What a nanobody needs to hold an EAL domain

Our target is the uncharacterized protein AZC_3085 from Azorhizobium caulinodans, specifically its EAL domain, a fold best known for breaking down the bacterial messenger cyclic di-GMP. The binder is a nanobody. Everything I say about structure or binding comes from a structure prediction model; nothing here has been measured at the bench.

The target sequence: RLELEMALRDVIQRRTSALSLHYQPVVSARTGGLVGFEALVRWYSETHGPVSPALFVPLAEAGGFAERLGAWVIETAISACAGWNVRRRAHGLAPWHIAINLSATEVVAPDLIERVRQTMAFHGLPPQCVCFELTESAILNQPEIAIETLSRLRALGCTTAIDDFGTGYSSLSYLQRLPMDVLKIDRSFVLDMVDNSRSREIVRVMIEMAHGLGMSVVAEGVETTGALQILRQMGCDRAQGFLFGRAMPGDVAGTLPETLA

The starting nanobody: QVQLVESGGGLVQAGGSLRLSCAASGSIYSINEAGWYRQAPGKERELVAAIDSDGITNYADSVKGRFTISRDNAKNTVYLQMNSLKPEDTAVYYCNFDIPNNPNRPGVYQNYWGKGTPVTVSS

Co-folded model of the target and the binder:
Amino acid sequence: RLELEMALRDVIQRRTSALSLHYQPVVSARTGGLVGFEALVRWYSETHGPVSPALFVPLAEAGGFAERLGAWVIETAISACAGWNVRRRAHGLAPWHIAINLSATEVVAPDLIERVRQTMAFHGLPPQCVCFELTESAILNQPEIAIETLSRLRALGCTTAIDDFGTGYSSLSYLQRLPMDVLKIDRSFVLDMVDNSRSREIVRVMIEMAHGLGMSVVAEGVETTGALQILRQMGCDRAQGFLFGRAMPGDVAGTLPETLA
Amino acid sequence: QVQLVESGGGLVQAGGSLRLSCAASGSIYSINEAGWYRQAPGKERELVAAIDSDGITNYADSVKGRFTISRDNAKNTVYLQMNSLKPEDTAVYYCNFDIPNNPNRPGVYQNYWGKGTPVTVSS
């Protein structure tokens, strides 16, 4: 643990090629059209091999360098998306969007908003192409500050998403007060609904609720055409999962066709 | 508040054609995605056709080659051309638009449903 934390700190400080971003496609549930990507951090340690984000992201938070890691992620993801969209605009196509995860530590960092604004301006990426995702638990860590930060990100023109929804608490009163544009349905619900009619009804209610609150919905963990067809019947907006592709390097992501299926 | 209004439904003989239209009743800035759904009595609602802002389309297998979805962005109107109609196409047809909610936040969409237009295909 301490060896891995020190190795991660060194990699972040030196900015070596051991850290990279991979991008998982997000599609329209209705058409299968590629809408954009979620940026996912990857670490290949020379000593420890590939290190799961589930292991090293908490280490970055505990070690006090989550903000530095987050700054690199934001810069890299925005740069990649800006590059894709130069090519797309040349062909008269709608821009792709990029979803970027924020940690509990990052959301309360005082320089986040100005750094995001400067990064988007520098790379020429319109804010409406950028979505910031935050888990329920990350918001609850310091809710007053998190809500203010999310409101300021929305004021810049970015969108905001609540991630892993349904794995924590689900007070409707609390949810309606959050400055969120997107609700992401956790993969556990989406996988379970195929064979479980009760789970299917829960997913349907989540979609209806999100739409009633003015939010759009992304369903995670879509692995079969059967799951996609169920989501289509429910009016789900977007989907991601292995049916459409796993996370991939940015140069590969940029070559994907307009429709995935 | 935005309301979607379908038109063009009615009674038609098998083999005939109908063209459905869907337009918003208020001022809207654009349509992101649009779709046509149908629901026959006692059946689940199904997606018939969808079209995105790039013109990418998707069709149910039962209507491929017979139905065509199109959009007129200048009029913010979406059409469903239904050819070679069969009695099995009898249903209430609903349009569904994904529309920017606020011009100052162009990445925020709200989903709207029409009230439906009945289509009856007689043998």

Let's see how the starting design sits. All three binder loops, the CDRs, take part, along with some framework. In CDR1, E33 hydrogen-bonds to target S28 and forms a salt bridge with target R30. In CDR2, A50 rests against R30, D54 pairs with target R88 while sitting near the acidic E258, I56 also lies on E258, and N58 hydrogen-bonds to the backbone of R30. In CDR3, D98 sits near target D237, another acid, while R105 reaches target D181 and the backbone of R154 and C158. P106 covers target Q128, and N111 touches target H211. From the framework, L47 rests on R30 and R232, and R45 hydrogen-bonds to the backbone of Q233. Each design below changes one or two binder residues in the working design, which is replaced only when a change is predicted to improve on it.

Design 1. The change is A50H, in CDR2. Next to the working design, the A50H variant is predicted to bind the target far worse. The small A50 lies against target R30, a loop residue at the heart of the interface. With H50, the model no longer settles on a believable placement, so there are no new contacts to read. One possible reason is that histidine, polar and sometimes positively charged, is a poor neighbor for an arginine. A50 stays.

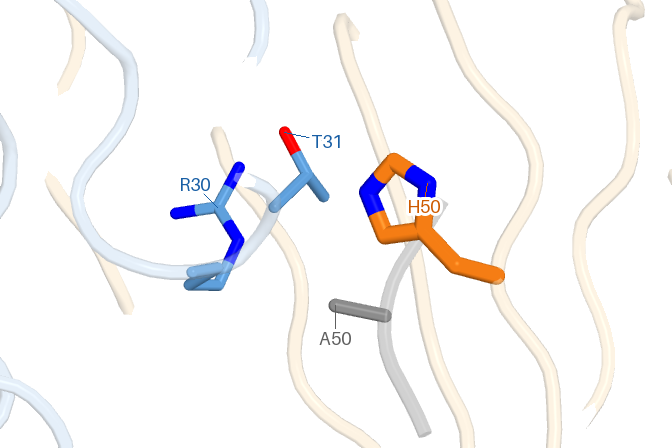
Close-up of A50H, old side chain gray and new one orange, with target residues R30 and T31 in blue. In every panel, a dashed line is a polar contact in that particular model; the text follows the consensus of the predictions, so the two can differ.

Design 2. The change is N96D, in CDR3. Quick pass on N96D: by the model's estimate, it seems to hurt binding. N96 makes only slight contact with target R30. D96 gains a salt bridge to that same arginine, which on paper ought to help. The contacts don't explain the loss, and the lesson is that one added salt bridge doesn't guarantee a better predicted binder. N96 stays.

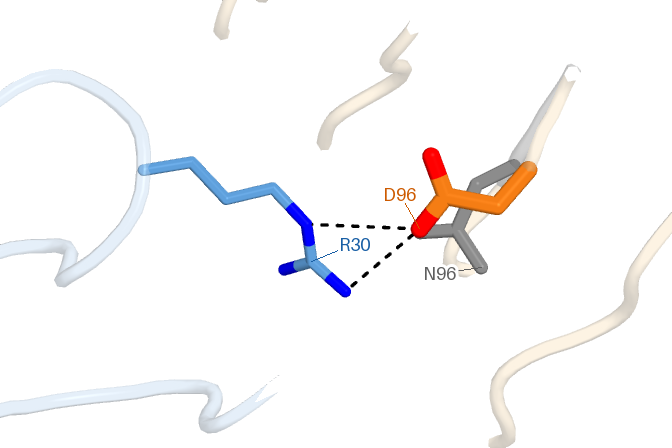
Close-up of N96D, with target residue R30.

Design 3. The change is E33Q, in CDR1. In our computational screen, E33Q is predicted to weaken binding. E33 hydrogen-bonds to S28 on a target strand and pairs its negative charge with R30. Q33 keeps the S28 bond and adds one to the backbone of target D237, but it has no charge, so the salt bridge is gone. Losing that charge beside an arginine is the likely cost. E33 stays.

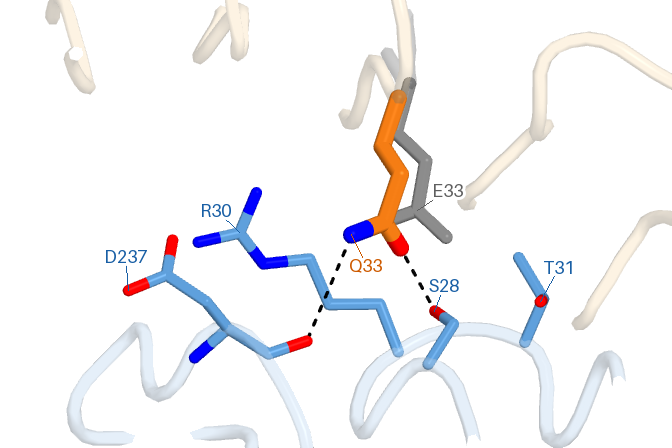
Close-up of E33Q, with target residues S28, R30, T31 and D237.

Design 4. Two neighbors in CDR3 change together: R105L + P106M. Next to the working design, the R105L + P106M variant is predicted to bind the target worse. R105 forms a salt bridge with target D181 and hydrogen-bonds to the backbone of R154 and C158. L105 keeps only nonpolar contact, with R154 and G157. M106 still covers Q128, as P106 did, and N111 picks up a hydrogen bond to target D237. The lost charge pairing with D181 may well matter, but the pair was never split, so neither change can be blamed alone. Both residues stay as they were.

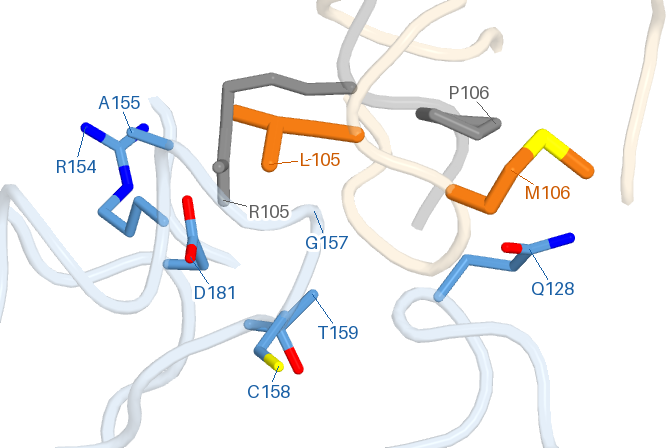
Close-up of R105L + P106M, with target residues Q128, R154, A155, G157, C158, T159 and D181.

Design 5. The change is D54M, in CDR2. Quick pass on D54M: in the model, it seems binding-neutral. D54 pairs with target R88 and hydrogen-bonds to the backbone of A94, but its negative charge also sits near target E258. M54 gives all of that up and lies against L93 and A94 instead. Perhaps losing a good charge contact and losing a bad one roughly cancel. With no predicted gain, D54 stays.

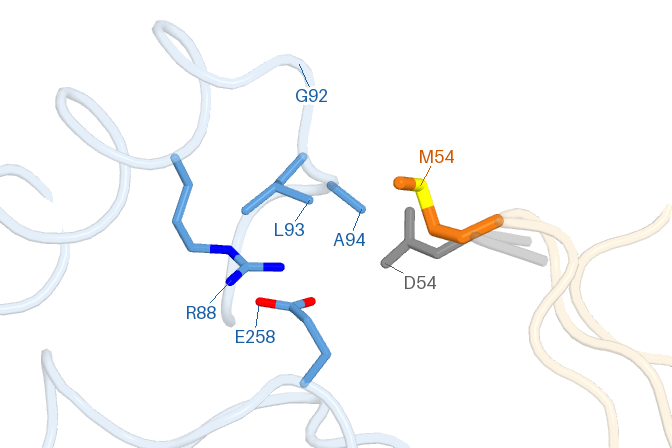
Close-up of D54M, with target residues R88, G92, L93, A94 and E258.

Design 6. Same position, a different residue: D54N. In our computational screen, D54N is predicted to strengthen binding. N54 only brushes R88, A94 and E258, so the salt bridge and the backbone hydrogen bond are both gone. Asparagine is close to aspartate in size and still polar, but it has no charge to set against E258. That relief may contribute, yet M54 was uncharged too and brought no gain, so the contacts leave the result partly unexplained. D54N is carried forward.

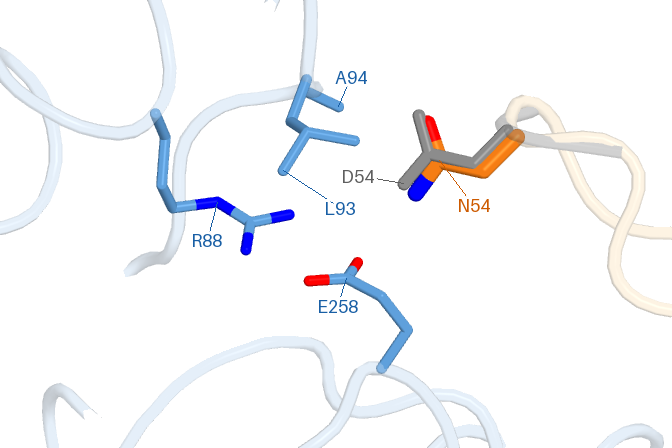
Close-up of D54N, with target residues R88, L93, A94 and E258.

Design 7. Two changes in CDR3: P100V + Y109F. Next to the working design, the P100V + Y109F variant is predicted to bind the target far better. Neither P100 nor V100 has a steady contact with the target. Y109 had none either, but F109 now lies against S216 and D237, both on target strands. In the framework, R45 again hydrogen-bonds to the backbone of Q233. The new aromatic contact is a plausible contributor, though V100 could be helping indirectly, and this design can't separate the two. Both changes are carried forward.

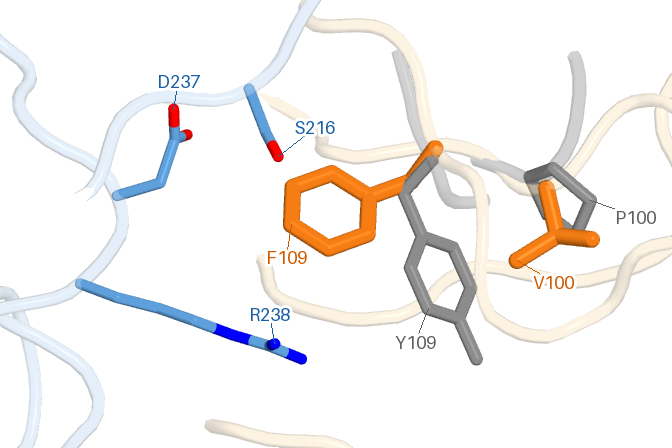
Close-up of P100V + Y109F, with target residues S216, D237 and R238.

Design 8. The changes are D52S, in CDR2, and F109Y, in CDR3, which puts the earlier tyrosine back while V100 remains. Quick pass on D52S + F109Y: it seems binding-neutral, as far as the model can tell. D52 only grazes T31 and G33, and S52 only grazes T31. Y109 gives up F109's firmer contacts for light touches on H97, G214 and S216. Meanwhile E33 gains a hydrogen bond to target T31, which may offset some of that. So F109 may not be essential, but a paired change can't prove it. The working design keeps D52 and F109.

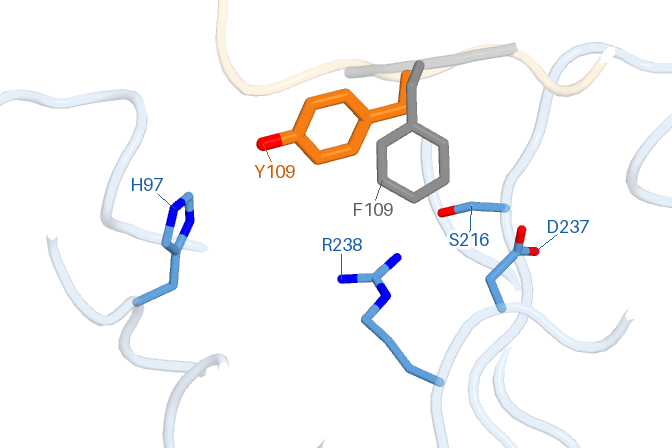
Close-up of F109Y, with target residues H97, S216, D237 and R238.

Design 9. Back to CDR1, with E33I. In our computational screen, E33I is predicted to weaken binding, and by a large margin. E33 has its hydrogen bond to S28 and its salt bridge with R30. I33 can only lie against R30. Glutamine at this position lost the charge but stayed polar; isoleucine loses both the charge and the hydrogen bonding, which fits the heavier predicted penalty. E33 stays.

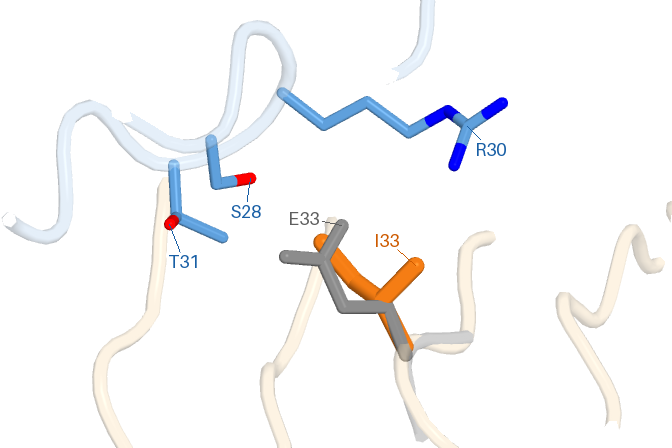
Close-up of E33I, with target residues S28, R30 and T31.

Design 10. The changes are N58L, in CDR2, and G107Y, in CDR3. Next to the working design, the N58L + G107Y variant is predicted to bind the target worse. N58 hydrogen-bonds to the backbone of R30 and touches T31. L58 keeps T31 and adds R232, but cannot make that hydrogen bond. Y107, where glycine had only grazed Q128 and T159, now covers P95, H97 and Q128. So more contact does not mean better predicted binding. The lost hydrogen bond is a fair suspect, but the two changes were made together. Neither is kept.

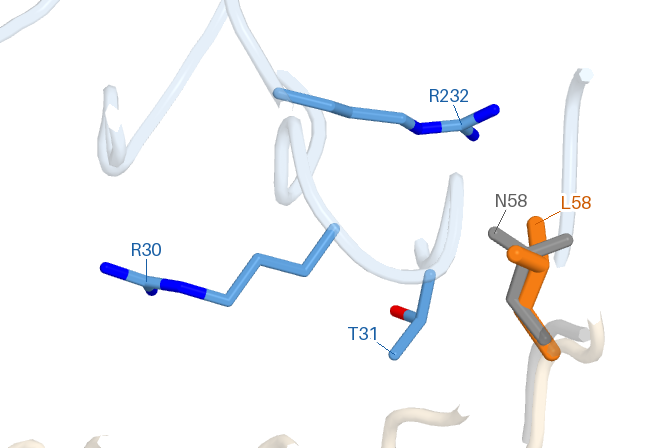
Close-up of N58L, with target residues R30, T31 and R232.

Design 11. The change is D98E, in CDR3. Quick pass on D98E: in the model's view, it seems to help binding. In the working design, D98 pairs with target R30 while sitting near the acidic D237. E98 carries the same charge on a longer side chain, and it pairs with both R30 and R238, though D237 is still close by. N111 also gains hydrogen bonds to R30, H211 and D237. The extra reach to a second arginine is a reasonable explanation. D98E is carried forward.

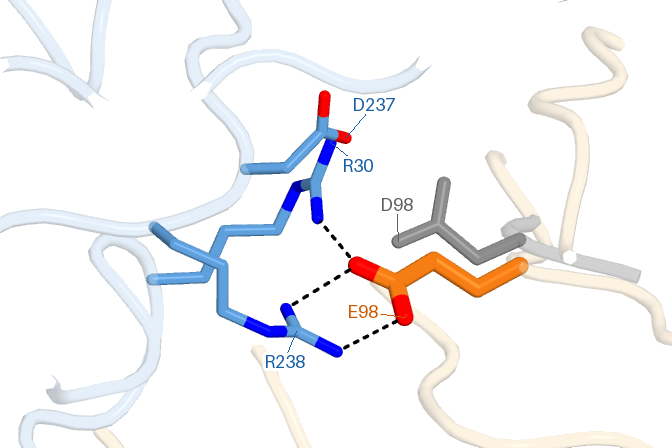
Close-up of D98E, with target residues R30, D237 and R238.

Design 12. Two changes in CDR2: I56G + N58I. In our computational screen, I56G + N58I is predicted to weaken binding. I56 lies against target E258, and G56, with no side chain, has no steady contact. I58 still touches T31 but loses the hydrogen bond to the backbone of R30. Nearby, L47 comes away from R232 and A50 from R30. Lost side-chain contact probably matters here, but the pair doesn't say which change costs more. I56 and N58 stay.

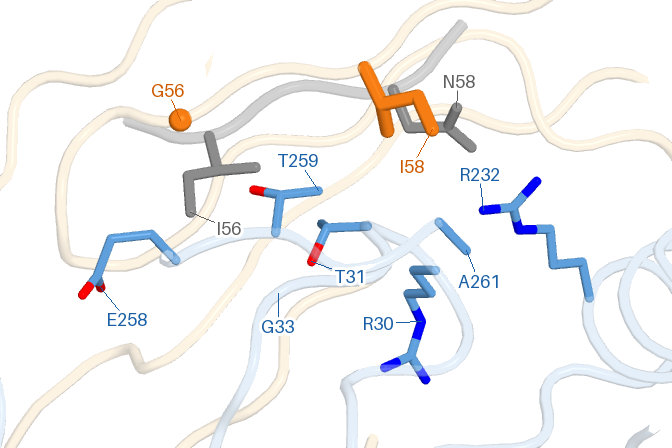
Close-up of I56G + N58I, with target residues R30, T31, G33, R232, E258, T259 and A261.

Design 13. The change is I56L, in CDR2. Next to the working design, the I56L variant is predicted to bind the target equally well, or close to it. I56 rests on E258, while L56 spreads lighter touches over T31, G33, E258 and T259. The two side chains are similar in size and both nonpolar, so a near tie is no surprise. I56 stays.

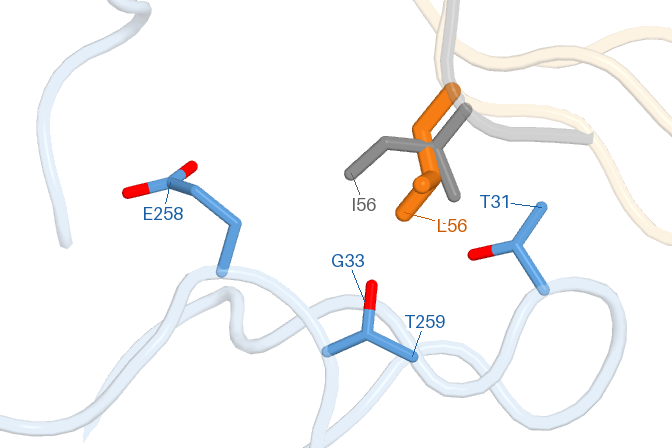
Close-up of I56L, with target residues T31, G33, E258 and T259.

Design 14. Two changes in CDR2: A50W + D52G. Quick pass on A50W + D52G: it seems binding-neutral in the prediction. W50 rests on R30, as A50 does, and G52 grazes T31, as D52 does. Around them the contacts reshuffle: Y37 gains a hydrogen bond to the backbone of R232 and contact with Q233, while E33 loses its salt bridge with R30, N111 loses its hydrogen bond to R30, and I56 moves from E258 to T31. Gains and losses may simply balance. The working design keeps A50 and D52.

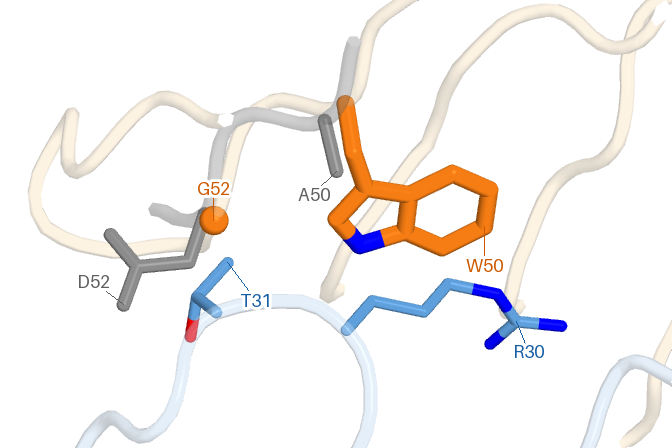
Close-up of A50W + D52G, with target residues R30 and T31.

Design 15. Two changes in CDR3: P106A + F109Y. In our computational screen, P106A + F109Y is predicted to leave binding about unchanged. A106 still rests on Q128, as P106 does. Y109 swaps firm contact with S216, D237 and R238 for light touches on H97, G214, S216 and R238. Both pairs of residues are nonpolar or aromatic alike, which may be why little moves. P106 and F109 stay.

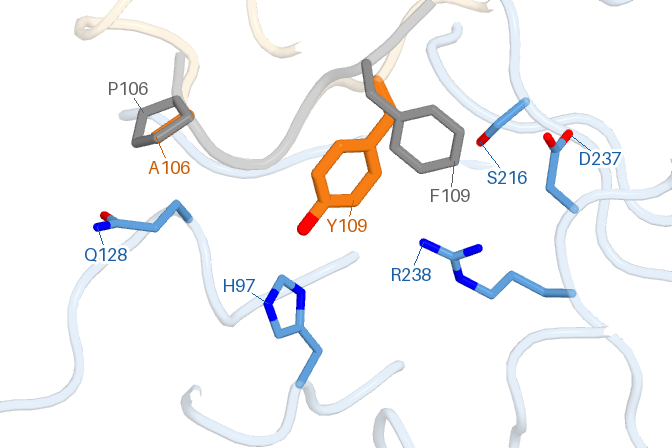
Close-up of P106A + F109Y, with target residues H97, Q128, S216, D237 and R238.

That was the last design, so the working design is now the overall best. It is the starting nanobody with D54N, P100V, Y109F and D98E, and it is predicted to bind far better than the start.

The final nanobody: QVQLVESGGGLVQAGGSLRLSCAASGSIYSINEAGWYRQAPGKERELVAAIDSNGITNYADSVKGRFTISRDNAKNTVYLQMNSLKPEDTAVYYCNFEIVNNPNRPGVFQNYWGKGTPVTVSS

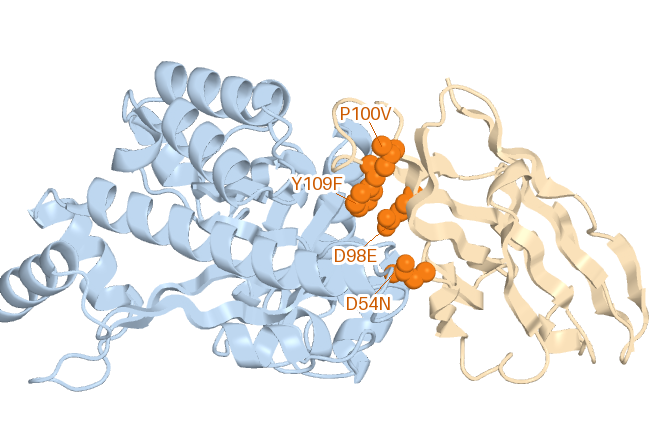
The whole final complex, target pale blue and binder pale orange, with the side chains that differ from the start as orange spheres.

So what does this target want from a binder? The predictions favor negative charge facing the arginines R30 and R238. Position 33 wants glutamate: glutamine is predicted to be worse and isoleucine far worse. Position 98 also wants an acid, preferably the longer glutamate. But N96D warns against adding acids near R30 indiscriminately.

On the far side of CDR3, R105 is worth keeping opposite D181, though its one replacement came with a second change. Position 106 seems to accept proline or alanine against Q128.

In CDR2, position 54 favors a small, polar, uncharged asparagine near E258. Position 56 takes isoleucine or leucine. Position 58 probably wants asparagine for its hydrogen bond to the backbone of R30, since leucine and isoleucine both came with weaker predictions, each alongside another change. At position 50, keep alanine and avoid histidine; tryptophan looks tolerable, at least beside D52G.

At position 109 an aromatic residue looks suitable, and the predictions don't clearly separate phenylalanine from tyrosine. The large gain that arrived with P100V + Y109F therefore still has no single owner. Testing those two changes one at a time would be the natural next question.